The target is a cytochrome c from Bacteroidota: MNIKKYGLLLMLFCFFYSGLHAQTKKNTTHSGSAASIARGKIVYANICLACHMADGGGVQNMNPPLTQTTYVLGNKTALIKIVLNGFKEDVEINGQTYSNNMTPHSDLKDQQIADVLTYVRKSFGNKAGAISMVEVKKVRAANVAPAK

The starting design is a 93-residue minibinder: EKLKKIKKSFAKTMAKQMNKRFRRLGGPDGVDYFSPSFVYQLLTSDPKTFEKLFKEKFERLKKSLGNFDPKDLKTLKIQFYQNLLEFRKTYGF

In silico complex, binder last:
Amino acid sequence: MNIKKYGLLLMLFCFFYSGLHAQTKKNTTHSGSAASIARGKIVYANICLACHMADGGGVQNMNPPLTQTTYVLGNKTALIKIVLNGFKEDVEINGQTYSNNMTPHSDLKDQQIADVLTYVRKSFGNKAGAISMVEVKKVRAANVAPAK
Amino acid sequence: EKLKKIKKSFAKTMAKQMNKRFRRLGGPDGVDYFSPSFVYQLLTSDPKTFEKLFKEKFERLKKSLGNFDPKDLKTLKIQFYQNLLEFRKTYGF
Repeated sequence: MNIKKYGLLLMLFCFFYSGLHAQTKKNTTHSGSAASIARGKIVYANICLACHMADGGGVQNMNPPLTQTTYVLGNKTALIKIVLNGFKEDVEINGQTYSNNMTPHSDLKDQQIADVLTYVRKSFGNKAGAISMVEVKKVRAANVAPAK
Repeated sequence: EKLKKIKKSFAKTMAKQMNKRFRRLGGPDGVDYFSPSFVYQLLTSDPKTFEKLFKEKFERLKKSLGNFDPKDLKTLKIQFYQNLLEFRKTYGF
């Protein structure tokens, strides 16, 4: 009698409404990686969005998706080089060919590249680690034209 | 001034993308259905005007296509709308 009476009242009045409160804490507490994602979203809107689309899904036969690809989820150095140097060859992802060239973005600052790649690696269903400005700086400093 | 350049650059790229995709749906070659100036208008209009212009544009496009897969036009419309919304939200619209 006591457990049934108290459990029902508490569930109806207190704890179910309080459960919705927990979602807002994540939205109101931004620091470090969250700040990088927020800055990266702005860089994405300015530089990437027109070609890779709002959902990161790209355009069939034109611009490759950013969702769950070995390019995005794989080697950080290779990914940073793609942003710095562009990509002028056809790309095949899961049996689909994407033929639009990606222009170089070497005019972006190291922090901007770190932020936008962190945004991409943590958005669109991707669950990969952040990219730091230090990592971008190292890759840019070592970035030389391909031998071929 | 920098924001104006960003909006114009996005509008130009987006218009090119949309025209290429519309031609793949069967739109006539050599006719651009999406101008950079129209996309810029969509980016810079108030929310009510934006919704009206977008809706009217796609009703006209739907009528201009003969035989097409309705799914392809719907996909194009949704992606274009979401891109415009995302860009507008980034800059406080």

All structures and outcomes here, including any effect on binding, are computed predictions rather than measurements.

The binder meets the target with two helices. Helix 1 runs past the target's Asn46, Leu49 and Ala50 to a loop bearing Val59, Met62 and Asn63. Helix 4 lies along the target's helical stretch from Lys41 to Leu49 and reaches the loop residues Met53, Ala54 and Gly58. Every mutation is in the binder and is made on the best design so far.

## Mutant 1: positions 17 and 21

Gln17→Asp and Arg21→Ile alter helix 1, where the glutamine hydrogen-bonds to the target's Asn63 and the arginine rests against its Val59. The mutant is inferior by the score to the starting design. It has no reliable pose. Both side chains are shorter and may fall short of the loop, but their effects cannot be separated.

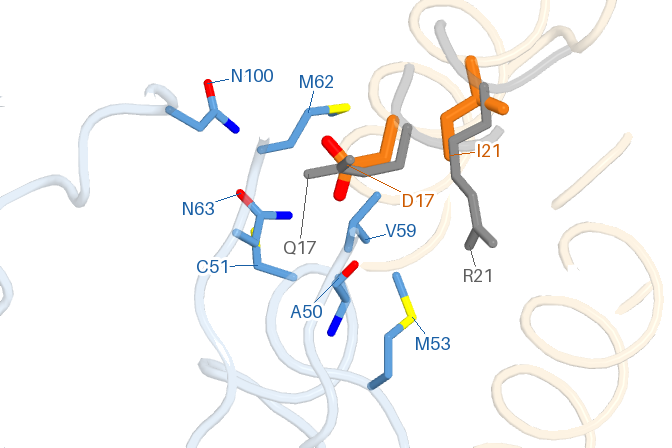
Gln17→Asp and Arg21→Ile near the target's Val59, Met62 and Asn63, with old side chains gray, new ones orange and target residues blue. Each close-up shows one of several predicted models, with close polar atoms joined by dashes; some don't hold up in repeat predictions, and the text doesn't count them.

## Mutant 2: position 86

Glu86→Phe replaces a helix 4 residue that forms a salt bridge with the target's Lys41 and lies against its Leu49 and Ala54. By the score this mutant is superior, and it becomes the best design so far. The ring touches the same residues and adds the target's Tyr44 and Ala45. Covering this largely nonpolar patch seems worth more than the salt bridge.

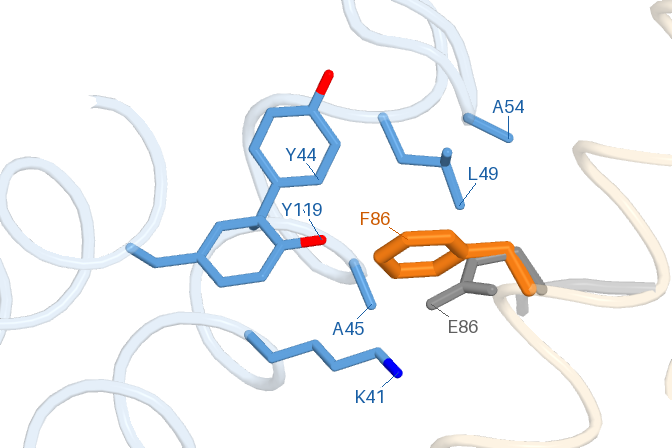
Glu86→Phe among the target's Lys41, Tyr44, Ala45, Leu49 and Ala54.

## Mutant 3: position 86

Phe86→Trp enlarges the ring on the target's Lys41, Tyr44, Ala45, Leu49 and Ala54. The result is inferior, so phenylalanine stays. Tryptophan reaches the target's Tyr119 but leaves Ala45, and the binder's Thr90 loses the target's Ile42. The extra bulk may displace the end of helix 4.

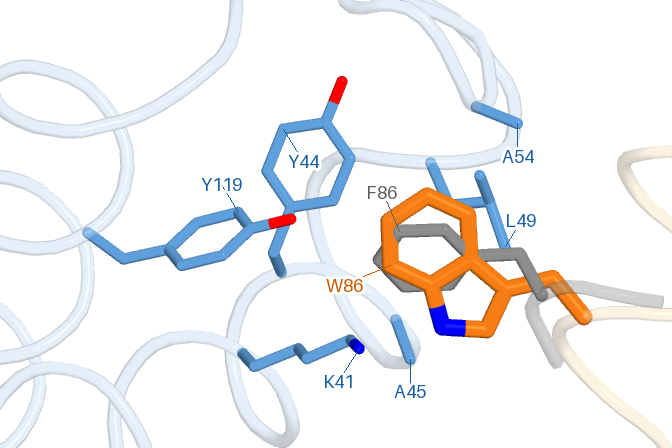
Phe86→Trp with the target's Tyr44, Ala45, Leu49 and Tyr119.

## Mutant 4: position 21

Arg21→Lys keeps the charge of a residue that now contacts both Val59 and Met62 of the target. The score marks it inferior. Lysine touches only Val59, suggesting that arginine's length and broad, flat tip matter beyond its charge.

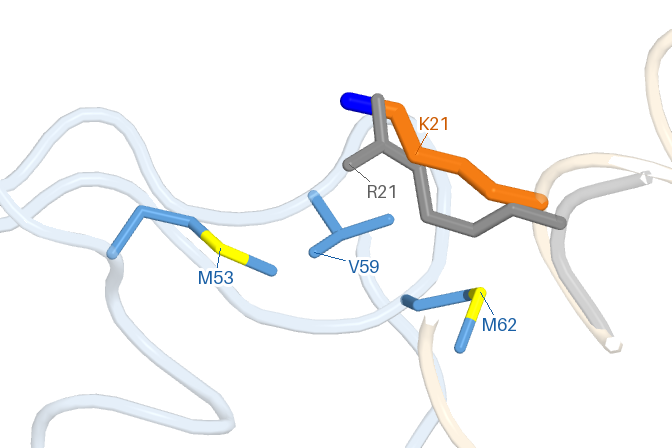
Arg21→Lys beside the target's Val59 and Met62.

## Mutant 5: positions 17 and 90

Gln17→Arg is paired with Thr90→Gln. In the best design so far, Gln17 sits against the target's Cys51, and Thr90 against its Ile42 and Ala45. This mutant is far inferior by the score and cannot be placed with confidence. Either longer side chain could crowd a close fit.

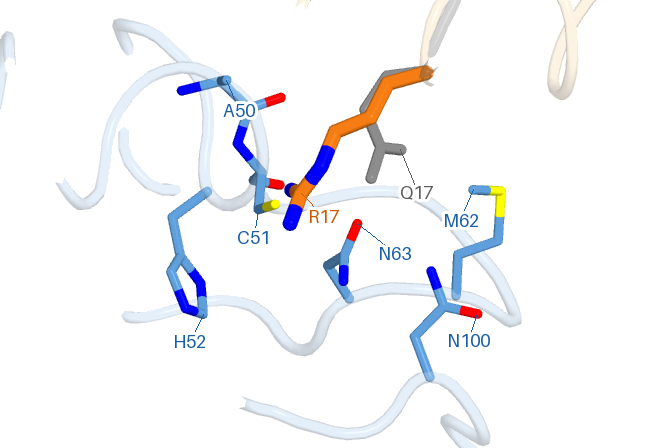
Gln17→Arg laid onto the earlier design's pose, near the target's Cys51 and Asn63.

## Mutant 6: positions 21, 83 and 90

Arg21→Val, Asn83→Glu and Thr90→Trp come together. Arg21 covers the target's Val59 and Met62, and Thr90 its Ile42 and Ala45. Asn83 hydrogen-bonds to the target backbone at Leu49 and Ala54 while touching Leu49 and Met53. The outcome is far inferior, with no dependable pose. Glutamate cannot donate hydrogen bonds as asparagine does, though valine's short reach or tryptophan's bulk could equally be responsible.

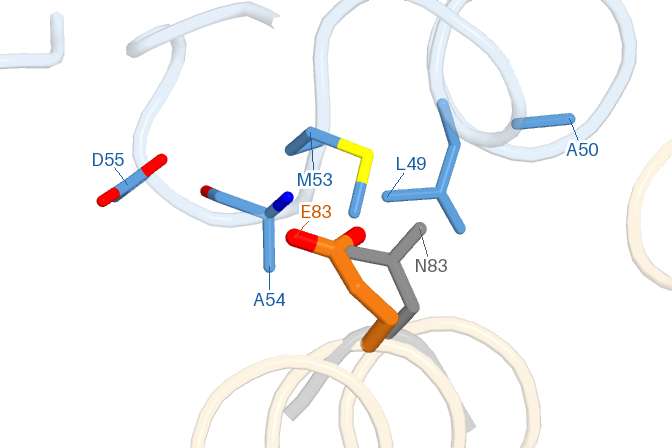
Asn83→Glu laid onto the earlier design's pose, near the target's Leu49, Met53 and Ala54.

## Mutant 7: position 86

Phe86→Leu puts a smaller aliphatic group on the target patch around Tyr44 and Leu49. By the score it is far inferior. The model finds no convincing pose, so hydrophobicity alone appears insufficient: the patch probably needs the ring's size and flat shape.

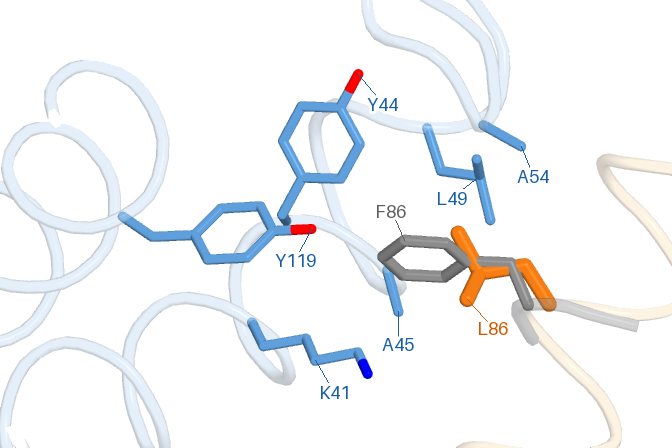
Phe86→Leu with the target's Tyr44, Ala45, Leu49 and Ala54.

## Mutant 8: position 90

Thr90→Val swaps a hydroxyl for a methyl against the target's Ile42 and Ala45. It proves superior and is carried forward. Valine keeps both contacts and adds the target's Lys41. A fully nonpolar group of the same shape likely suits these neighbors better.

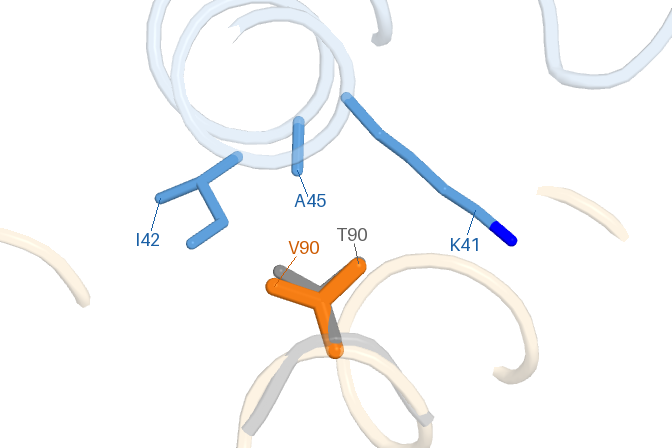
Thr90→Val against the target's Lys41, Ile42 and Ala45.

## Mutant 9: position 6

Ile6→Ala trims a helix 1 residue whose only target partner is Asn46. The score rates this far inferior, and the pose becomes uncertain. That contact hardly explains so large an effect; isoleucine may also support the binder's own fold.

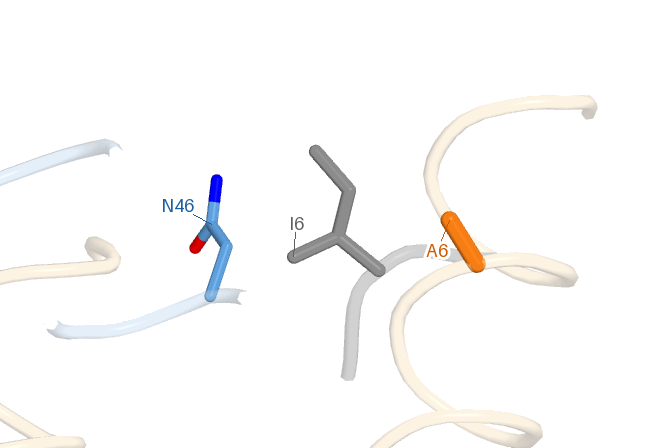
Ile6→Ala laid onto the earlier design's pose, beside the target's Asn46.

## Mutant 10: positions 55, 82 and 91

This mutant combines Lys55→Asp, Gln82→Asp and Tyr91→His. The binder's Lys55, in helix 3, has no persistent target contact, Gln82 grazes the target's Ala54, and Tyr91 hydrogen-bonds to its Asn46. It is superior by the score, and all three mutations are kept.

Histidine preserves the bond to Asn46, and neither aspartate gains a partner. Hydrogen bonds from the binder's Gln17 and Arg24 to the target's Asn100 and Ser99, respectively, disappear. The contacts do not explain the gain, and no single mutation can be credited.

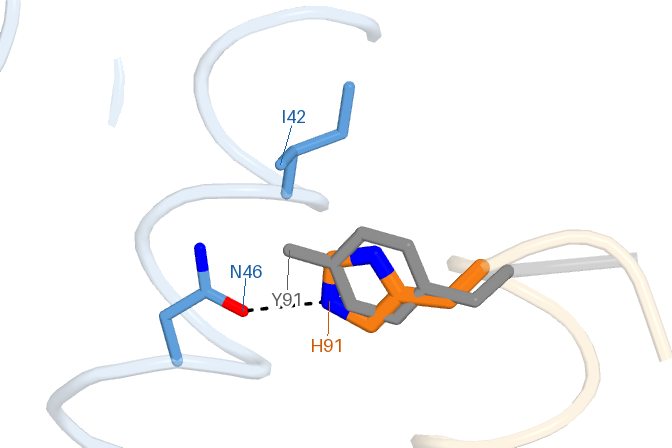
Tyr91→His near the target's Ile42 and Asn46.

## Mutant 11: positions 1 and 13

Glu1→Ser changes a terminal residue with no lasting target contact, and Thr13→Ala one that lies on the target's Ala50. The pair is superior and joins the best design so far. Ser1 stays free of the target, while Ala13 only brushes Ala50. Alanine's preference for helices could help, but neither mutation is tested alone.

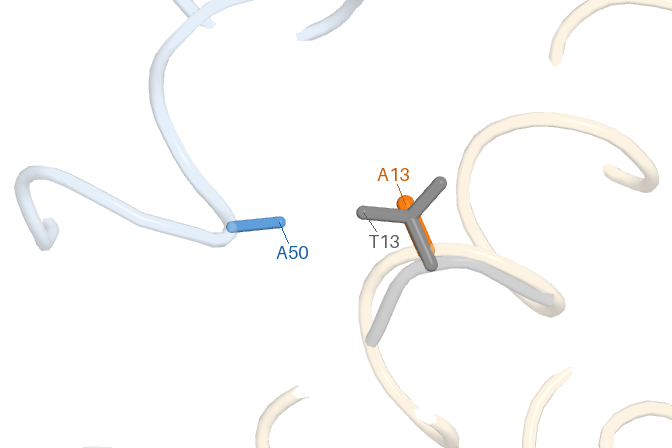
Thr13→Ala opposite the target's Ala50.

## Mutant 12: position 79

Gln79→Lys adds a charge to a helix 4 residue resting on the target's Met53. By the score the mutant is inferior. Yet lysine keeps Met53, forms a salt bridge with the target's Asp55 and hydrogen-bonds to its Gly58 backbone, while the binder's Arg24 gains the target's Asn61. These contacts do not account for the loss; the cost of stripping water from the charges may outweigh them.

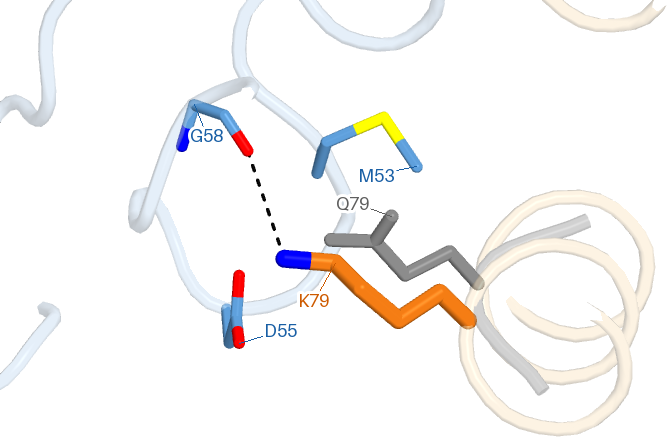
Gln79→Lys with the target's Met53, Asp55 and Gly58.

## Mutant 13: position 13

Ala13→Ser adds a hydroxyl where the binder skims the target's Ala50. The score is essentially unchanged, and alanine stays. Serine makes the same faint contact, so this position seems to contribute little directly.

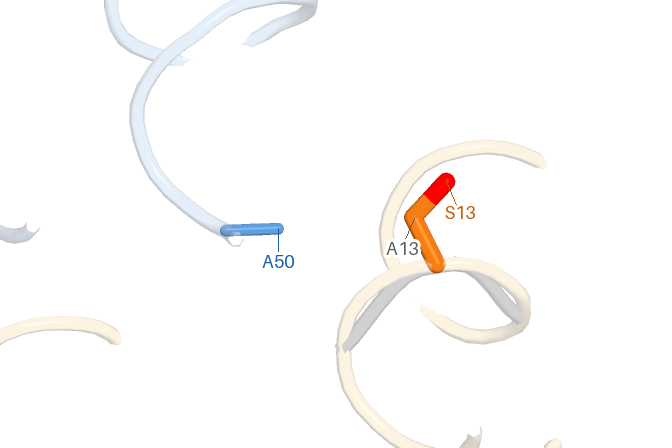
Ala13→Ser opposite the target's Ala50.

## Mutant 14: position 14

Met14→Ser shortens another helix 1 residue lying against the target's Ala50. This mutant comes out superior and is adopted. Serine scarcely reaches Ala50, so added contact is not the reason. Removing a long, flexible side chain may let the helix settle more comfortably.

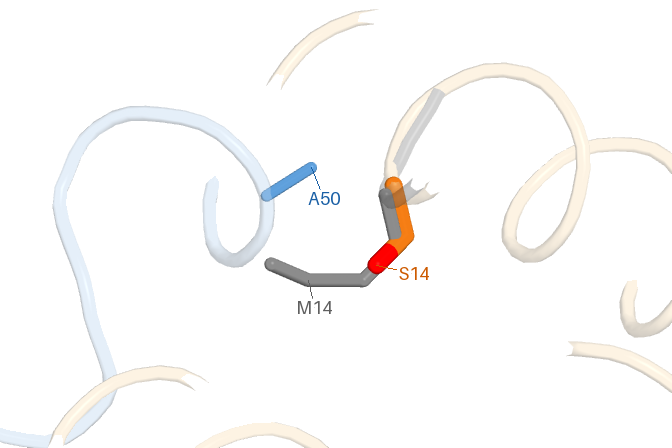
Met14→Ser near the target's Ala50.

## Mutant 15: positions 24 and 82

Arg24→Lys and Asp82→Pro affect residues that, respectively, lie on the target's Met62 and graze its Ala54. The score finds the mutant inferior. Both contacts persist, but the binder's Gln79 loses the target's Met53 and its hydrogen bond to the Gly58 backbone. Proline plausibly distorts helix 4, although the lysine may contribute.

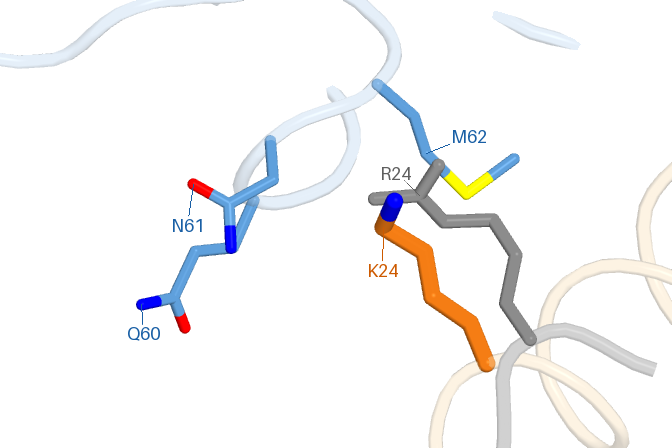
Arg24→Lys beside the target's Gln60, Asn61 and Met62.

## Mutant 16: positions 83 and 86

Asn83→Phe and Phe86→Lys replace the residue bonded to the target's Leu49 and Ala54 backbone and the ring covering the adjacent patch. The mutant is far inferior by the score, with no trustworthy pose. Phenylalanine's side chain cannot make those bonds, and lysine would bring a positive charge near the target's Lys41. Either could be enough.

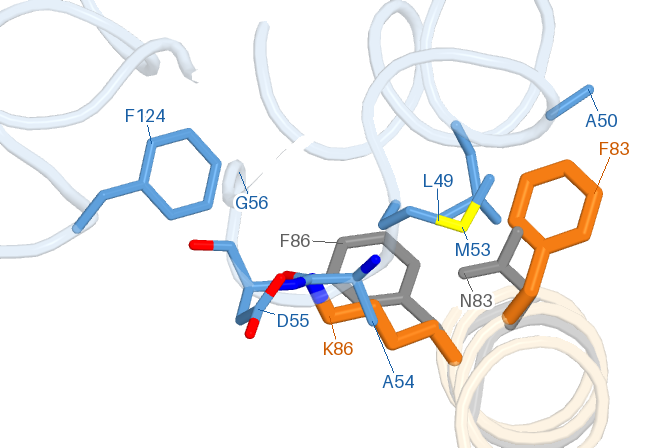
Asn83→Phe and Phe86→Lys laid onto the earlier design's pose, near the target's Leu49, Met53 and Ala54.

## Mutant 17: positions 17, 20 and 86

The mutations are Gln17→Asp, Lys20→Ala and Phe86→Gly. Gln17 touches the target's Cys51 and bonds to its Asn63, Lys20 lies on its Met62 and bonds to its Asn100, and Phe86 covers the patch around its Tyr44. Together they are far inferior.

Asp17 retains only the Asn63 bond, Ala20 just brushes Met62, and Gly86 hardly meets the target's Leu49. The binder's Gln79 and Val90 also lose the target's Gly58 and Lys41, respectively. Given mutant 7, removing the ring probably contributes, but both helices lose contacts.

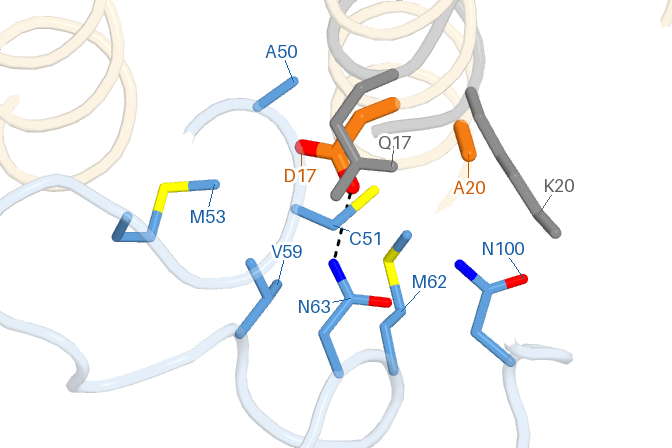
Gln17→Asp and Lys20→Ala near the target's Cys51, Met62, Asn63 and Asn100.

## Mutant 18: position 13

Ala13→Gly removes the methyl that skims the target's Ala50. By the score the two designs are about level, and alanine is retained. Glycine still grazes Ala50, consistent with a position that accepts several small residues.

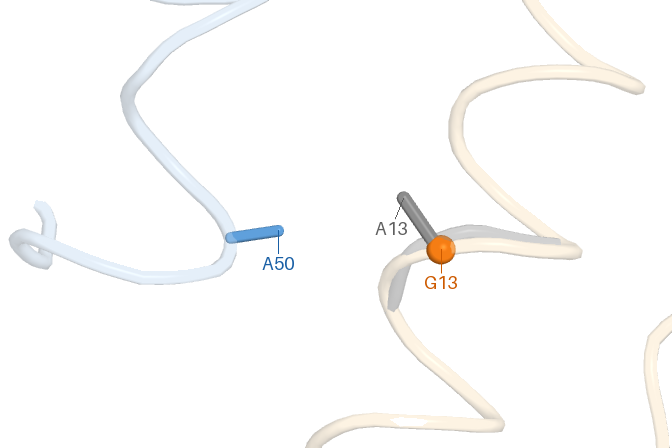
Ala13→Gly opposite the target's Ala50.

## The final design

The best design overall is mutant 14: SKLKKIKKSFAKASAKQMNKRFRRLGGPDGVDYFSPSFVYQLLTSDPKTFEKLFDEKFERLKKSLGNFDPKDLKTLKIQFYDNLLFFRKVHGF

It carries Glu1→Ser, Thr13→Ala, Met14→Ser, Lys55→Asp, Gln82→Asp, Glu86→Phe, Thr90→Val and Tyr91→His. It is far superior to the start by the score, and its interface is predicted with confidence.

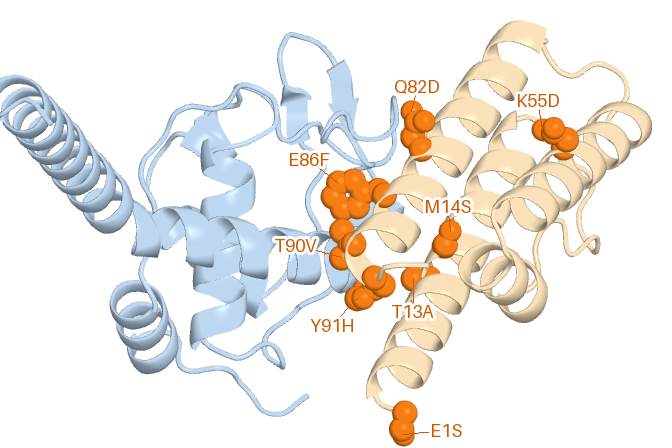
The whole final complex, with the target pale blue, the binder pale orange and side chains that differ from the start as orange spheres.

## What this target wants

On helix 4, the predictions favor well-fitted nonpolar groups over the target's Lys41, Ile42, Tyr44, Ala45 and Leu49. Phenylalanine at binder position 86 outperforms glutamate, leucine and tryptophan, valine improves on threonine at 90, and Phe87 adds contact with the target's Ala45. Polar residues flank them: the binder's Gln79 and Asn83 bond to the target backbone, and His91 to its Asn46. Asn83 is replaced only in combinations, so its importance is inferred.

On helix 1, the predictions favor keeping Ile6 against the target's Asn46 and Arg21 across its Val59 and Met62. The binder's Gln17, Lys20 and Arg24 also reach the target's loops, and Phe10, never varied, covers its Leu49 and Ala50. Small residues suffice at binder positions 13 and 14.

The predictions argue against shrinking the binder's Ile6, resizing Phe86, or placing lysine at 21 or 79. With less certainty, they disfavor large residues at 83 or 90 and proline within helix 4.